Interviewer: A glutamate sits on a helix beside a run of hydrophobic side chains in our target, an anti-sigma factor antagonist from Streptosporangiaceae. The binder facing it is a nanobody, numbered sequentially along its chain.

The target is: MTTPLEISVSEHKTVTVITLAGELDIATGDMVRSVVKELVGEGRTRVVIDASPLRFCDASGLEALLDSRAYILSVGGSLRLAGVHGVLALVLDVTGLRDLFVINKTPAESVTALSVTRQLSVV

The starting nanobody is: QLQLVESGGGLVQAGGSLRLSCTASGSALLMGWFRQGPGKEREFVALISVRRGMTYYADSVKGRFTISRDNAKNTLYLQMNSLKSEDTAVYYCAAILLGGPPKVVWGKGTRVTVSS

Modelled complex:
């Protein structure tokens, strides 16, 4: 029996994209936390979470995203969300937590922003 | 029916400290503090995951404010140190309920005024 969430990871130089396809909830939230922990342990701390194929998100799903954000930031990393739509957009709007995240329309925009922002910050 | 009662607001000089309390009649997965300053929209301040104990802060308060919870008293705290005039606001306790359609339960608020 397969999980209703599929997570894929792709590398774009120094930026890592985590794509969430399916349902993010109490049953699947730990999968996201585990992927983020592993990436941080490998020194991959510039992360984009692509929610374009995400079809459902509830309280536990939101907590998984908040935990992922907090963990990445705690080691000096950066997190962006991309493809926020549907139920996730509704949850962020109703809860007032949208501004806690840096959000781009597409993962390609997030990848570009993380690449450019890092170089400018060094200057 | 979840109910939230805040206390601890008041007048304090810049650089000072204040501790807000919020007693809840039940629990929620995420609880926290929001604030609304004069002429501004309500904004996020701090959040705590009730089961996991993880904390989250707005950038403007990180390092100065600490959110915590006393499980035995079902009470949420916000310790506010190094207060600035920009922290003047009505502070609202909030419980974020996401077991069905997303919903926030708000307290009535407690006023904090930081004078120069």
């Amino acid at each position: 029996m397969t999980t209703p969430l599929e997570i894929s990871v792709s590398e774009h130089k120094t930026v890592t994209v985590i794509t969430l396809a399916g349902e993010l909830d109490i049953a699947t939230g730990d999968m996201v936390r585990s992927v983020v922990k592993e990436l941080v342990g490998e020194g991959r701390t510039r992360v984009v979470i692509d929610a374009s194929p995400l079809r459902f998100c509830d309280a536990s799903g939101l907590e998984a995203l908040l935990d992922s954000r907090a963990y990445i930031l705690s080691v000096g990393g950066s997190l962006r969300l991309a493809g926020v739509h549907g139920v996730l957009a509704l949850v962020l709007d109703v809860t007032g937590l949208r501004d806690l995240f840096v959000i781009n329309k597409t993962p390609a925009e997030s990848v570009t922003a993380l690449s450019v922002t890092r170089q400018l910050s060094v200057v | 029916q979840l109910q939230l009662v805040e206390s601890g607001g008041g007048l304090v000089q810049a650089g000072g400290s204040l501790r807000l309390s919020c007693t809840a009649s039940g629990s929620a997965l995420l609880m926290g503090w929001f604030r609304q300053g004069p002429g501004k929209e309500r904004e996020f301040v701090a959040l705590i995951s009730v089961r996991r104990g993880m904390t989250y802060y707005a950038d403007s308060v990180k390092g100065r404010f600490t959110i915590s919870r006393d499980n035995a008293k079902n009470t949420l705290y916000l310790q506010m140190n190094s207060l600035k005039s920009e922290d003047t606001a009505v502070y609202y306790c909030a419980a974020i309920l996401l077991g069905g359609p997303p919903k926030v339960v708000w307290g009535k608020g407690t006023r904090v005024t930081v004078s120069s």

Designer: That glutamate is the target's E63. Its charged neighbours include D30, R33 and D67, while A59, L66, V91, V94, T95, L97 and L100 offer a largely nonpolar surface. Every structure and binding outcome here is computed rather than measured.

Interviewer: Would swapping L to A at position 98 give me a better binder?

Designer: Yes, a far better one by prediction, and it becomes the current lead. The binder's L98 rests against the target's A59 and V91, whereas alanine only grazes A59. Less contact does better here, so the leucine may be crowding the interface.

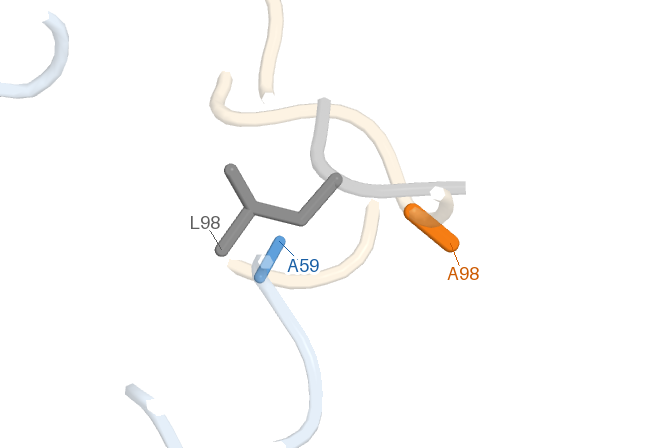
L to A at position 98 is shown beside the target's A59, with the old side chain gray, the new one orange and target residues blue. The close-ups each come from a single predicted structure, whose polar contacts are dashed; some don't hold up in repeat predictions, and the text doesn't count them.

Interviewer: Does L to Y at position 97 hurt binding?

Designer: Yes, predicted binding suffers badly. The binder's L97 only brushes the target's A59, yet the tyrosine variant has no reliable placement on the target. So slight a contact doesn't explain the loss.

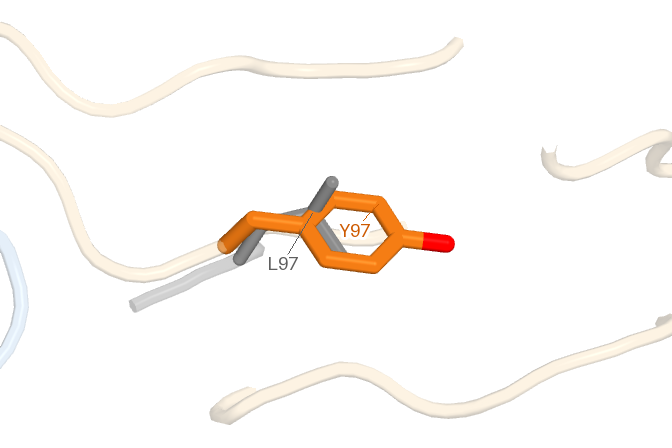
L to Y at position 97 is shown, with no target residue near enough to draw.

Interviewer: Is complex formation favoured or disfavoured by P to I at position 102?

Designer: Favoured, in the prediction, and this variant becomes the current lead. Proline touches the target's V91 and V94. Isoleucine keeps both and adds A59 and T95, so its branched hydrocarbon probably fills this patch more completely.

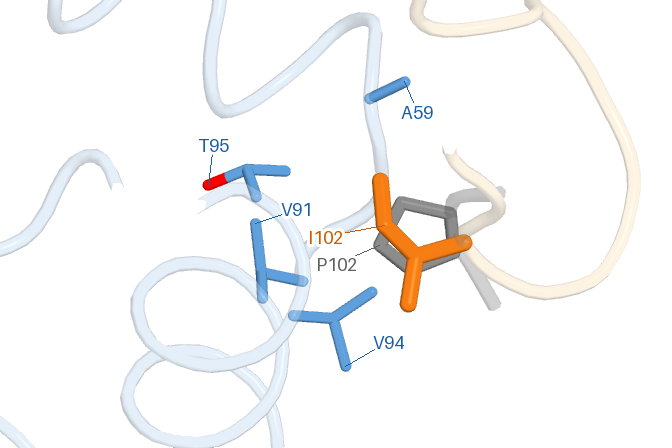
P to I at position 102 is shown with the target's A59, V91, V94 and T95.

Interviewer: Should I expect L to I at position 30 to boost binding?

Designer: No, expect a steep decline. In the current lead, L30 lies against the target's E63 and L66, but with isoleucine the complex is uncertain. The two side chains are the same size, which suggests that shape matters: isoleucine branches closer to the backbone.

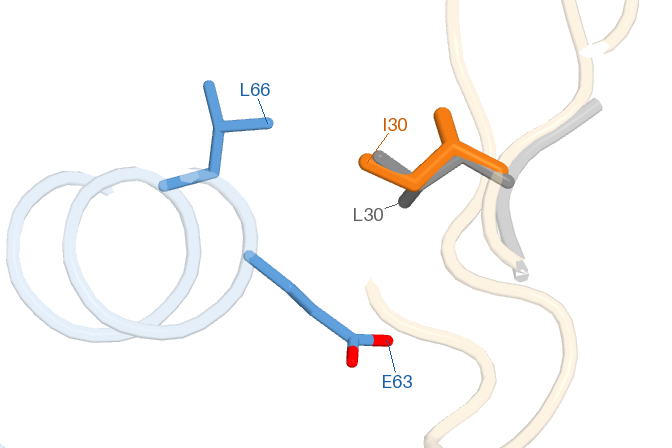
L to I at position 30 is shown with the target's E63 and L66.

Interviewer: Is the interaction likely to be reinforced by I to Y at position 102?

Designer: No, it is predicted to be severely undermined. Isoleucine nestles among the target's A59, V91, V94 and T95, while tyrosine yields no dependable binding arrangement. Its ring may be too large for that space.

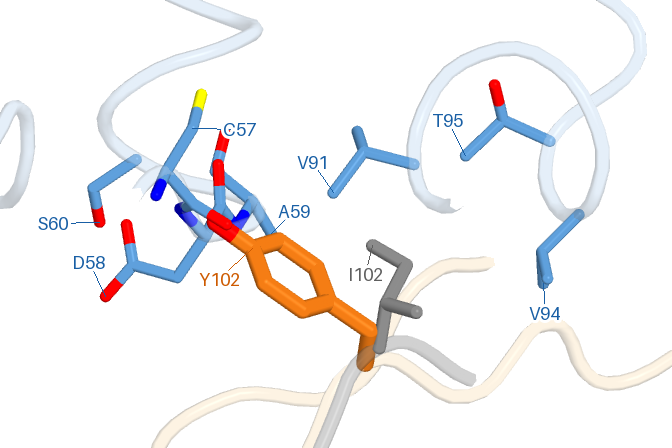
I to Y at position 102 is overlaid on the earlier design's pose, near target residues including A59, V91, V94 and T95.

Interviewer: Would I to N at position 102 make the binder better?

Designer: Probably not; it looks far worse in the prediction, with no convincing fit to the target. Asparagine is close to isoleucine in size, but its amide is costly to bury without hydrogen bonds, which probably suits this nonpolar patch poorly.

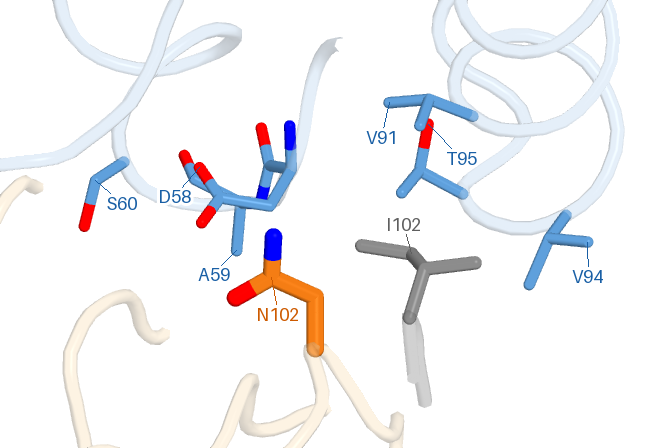
I to N at position 102 is overlaid on the earlier design's pose, near target residues including A59, V91, V94 and T95.

Interviewer: Would ordering V to D at position 104 get me a better binder?

Designer: No, a much worse one is predicted. The binder's V104 leans on the target's V94 and T95, and the aspartate variant cannot be placed with confidence. A likely reason is that a carboxylate would shed water there with no opposite charge to meet.

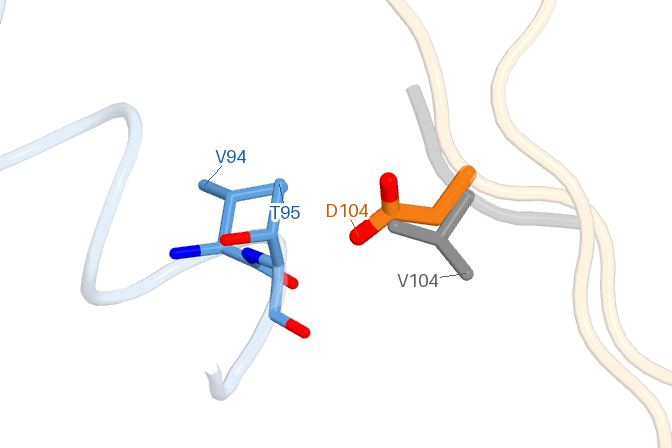
V to D at position 104 is overlaid on the earlier design's pose, beside the target's V94 and T95.

Interviewer: Does L to Y at position 30 harm binding?

Designer: Yes, the computed harm is large. Leucine meets the target's E63 and L66, whereas tyrosine leaves the docking unresolved. Together with the isoleucine result, this suggests a space that tolerates neither extra bulk nor different branching.

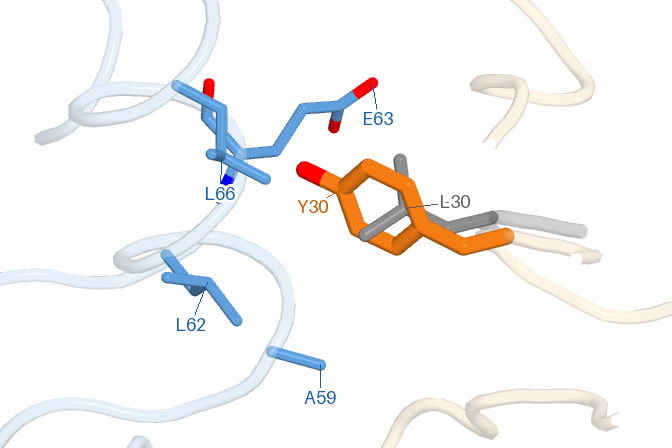
L to Y at position 30 is shown with the target's A59, L62, E63 and L66.

Interviewer: Does R to E at position 52 favour or disfavour the complex?

Designer: It strongly disfavours the modelled complex. The binder's R52 forms a salt bridge with the target's D67 and lies along E63 and R33, despite R33's positive charge. Glutamate still touches D67, but now sets negative against negative, plausibly turning attraction into repulsion.

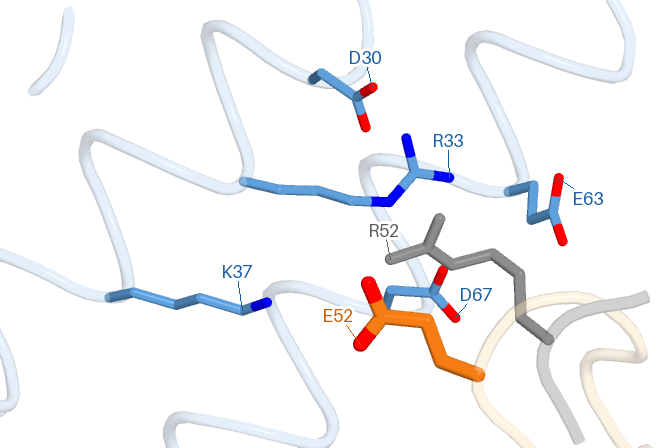
R to E at position 52 is shown with the target's D30, R33, K37, E63 and D67.

Interviewer: Should I expect a boost from S to D at position 49?

Designer: No, expect a sharp drop. The binder's S49 hydrogen-bonds to the target's E63, and no trustworthy complex emerges with aspartate. The swap replaces a hydrogen-bond donor with a negative charge, which E63 probably repels.

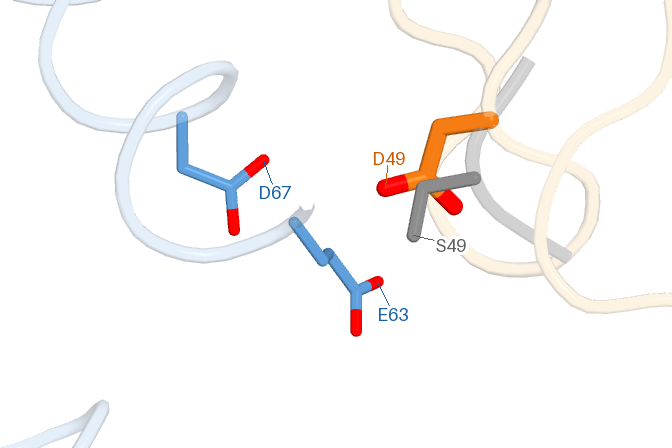
S to D at position 49 is shown with the target's E63 and D67.

Interviewer: Is R to Y at position 52 likely to reinforce the interaction?

Designer: No, the prediction has it weakened. Tyrosine keeps arginine's contact with the target's R33 and E63 but loses the salt bridge to D67. The binder's Y56 gains contact with the target's L100, apparently too little to compensate.

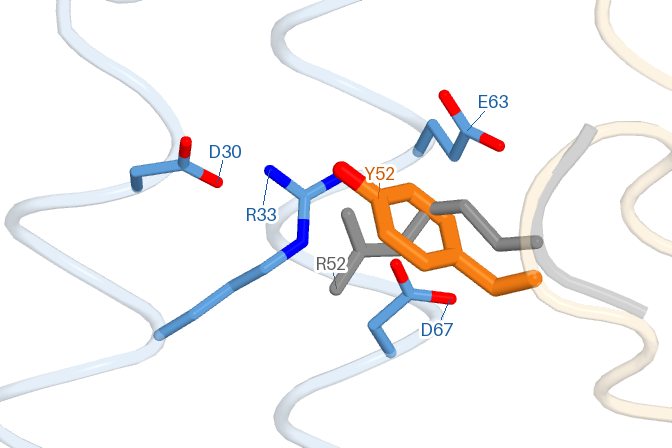
R to Y at position 52 is shown with the target's D30, R33, E63 and D67.

Interviewer: Would S to Y at position 49 improve the binder?

Designer: Probably not; it is computed to be much worse. Like serine, tyrosine hydrogen-bonds to the target's E63, and it also presses against E63 and D67. Around it, the binder's R52 stops packing against R33 and E63, its Y56 loses a hydrogen bond to D67, and its R51 approaches the like-charged R33. The ring seems to displace its neighbours, and new contacts from Y56 to the target's L100 and from I102 to the target's D58 don't make up for that.

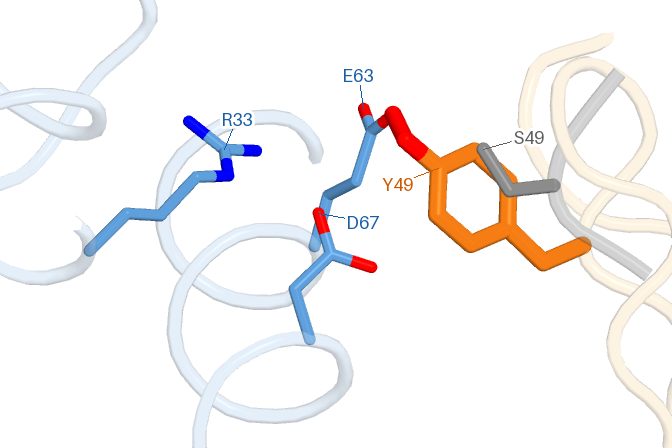
S to Y at position 49 is shown with the target's R33, E63 and D67.

Interviewer: Would R to K at position 52 give me a better binder than the current lead?

Designer: No, it is predicted to be far worse. Lysine keeps the salt bridge to the target's D67 and stays near R33's positive charge, but loses the packing against R33 and E63. Charge alone seems insufficient, and arginine's broad, flat tip may matter too.

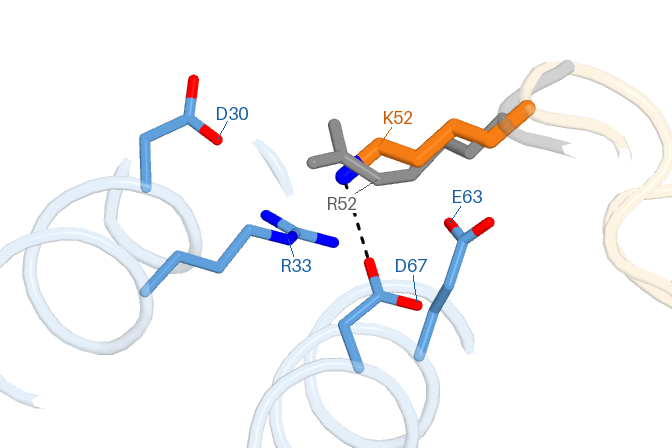
R to K at position 52 is shown with the target's D30, R33, E63 and D67.

Interviewer: Does Y to F at position 56 hurt binding?

Designer: No, it helps predicted binding, and this variant becomes the current lead. Tyrosine touches the target's L66 and A70 and hydrogen-bonds to D67. Phenylalanine gives up A70 and that bond, settling against L66 and L100, while the binder's V104 loses contact with V94. Without its hydroxyl, the ring may sit more comfortably against the two leucines.

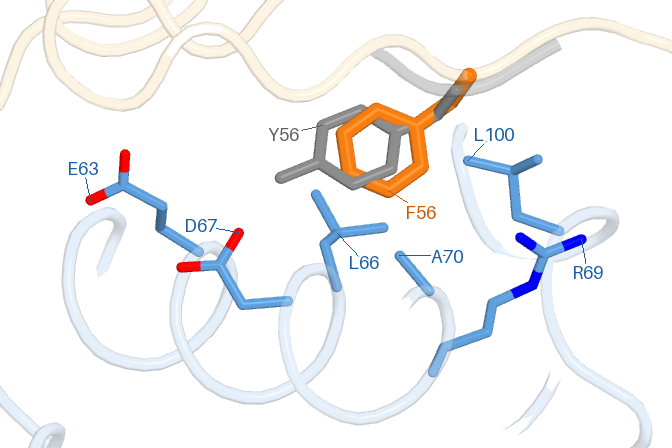
Y to F at position 56 is shown with target residues including L66, D67, A70 and L100.

Interviewer: Is complex formation favoured or disfavoured by R to Q at position 52?

Designer: Disfavoured, by prediction. In the current lead, R52 rests on the target's R33 and forms salt bridges with both D30 and D67. Neutral glutamine merely touches D67. The binder's L29 and L30 gain contacts with the target's S60 and L62 respectively, and S49 gains a hydrogen bond to D67, but these apparently don't replace what arginine supplies.

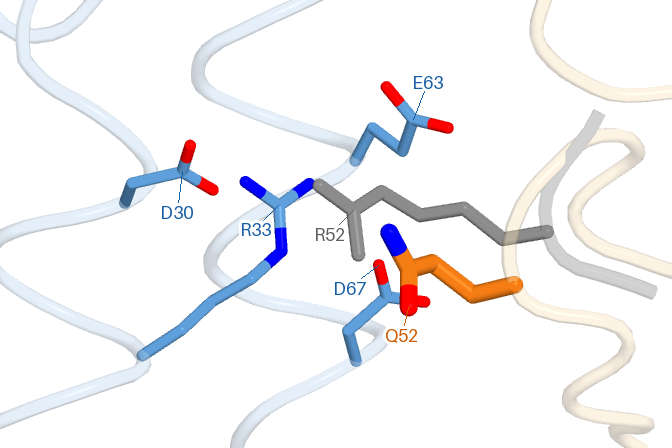
R to Q at position 52 is shown with the target's D30, R33, E63 and D67.

Interviewer: With F56 in the binder, should I expect I to Y at position 102 to boost binding?

Designer: No, expect a large decline again. Isoleucine's fit against the target's A59, V91, V94 and T95 gives way to an uncertain complex, consistent with the ring still being too bulky.

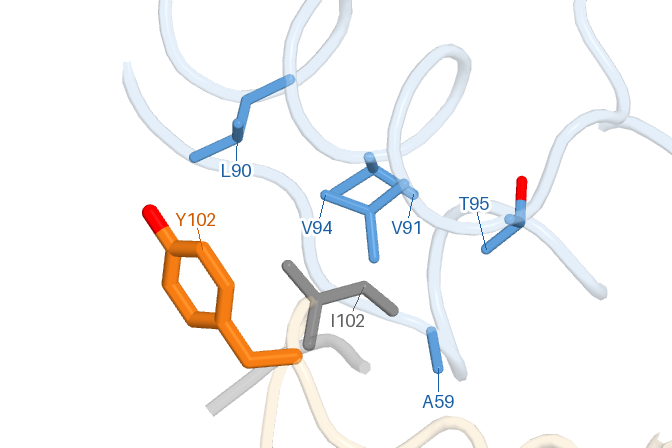
I to Y at position 102 is shown with the target's A59, L90, V91, V94 and T95.

Interviewer: Which variant ranks best overall?

Designer: The one combining L to A at position 98, P to I at position 102 and Y to F at position 56. It is predicted to bind far better than the start, with a confidently modelled interface.

Its sequence is: QLQLVESGGGLVQAGGSLRLSCTASGSALLMGWFRQGPGKEREFVALISVRRGMTFYADSVKGRFTISRDNAKNTLYLQMNSLKSEDTAVYYCAAILAGGPIKVVWGKGTRVTVSS

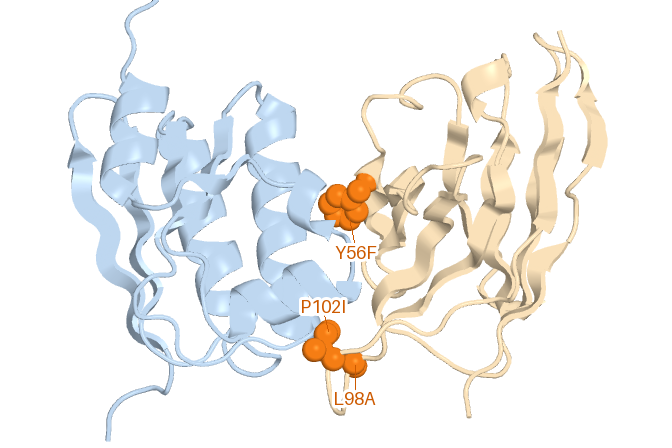
The whole final complex is shown with the target pale blue, the binder pale orange and side chains that differ from the start as orange spheres.

Interviewer: What does this target want from a binder?

Designer: The predictions favour closely fitted hydrophobic side chains. The binder's I102 covers the target's A59, V91, V94 and T95, its F56 meets L66 and L100, its L30 meets L66, and its V104 meets T95. Position 98 does better with small alanine. The binder's L29, F34, F44, L47 and I96 add contacts, though no swap tests them.

On the charged side, the predictions favour a small hydrogen-bond donor, S49, facing the target's E63, and arginine at position 52 bridging the target's D30 and D67. They argue against acidic side chains at binder positions 49, 52 and 104, tyrosine at 30, 49, 52, 97 and 102, and a polar amide at 52 or 102. They also warn against assuming that similar residues are interchangeable, since isoleucine at 30 and lysine at 52 both carry a large predicted cost.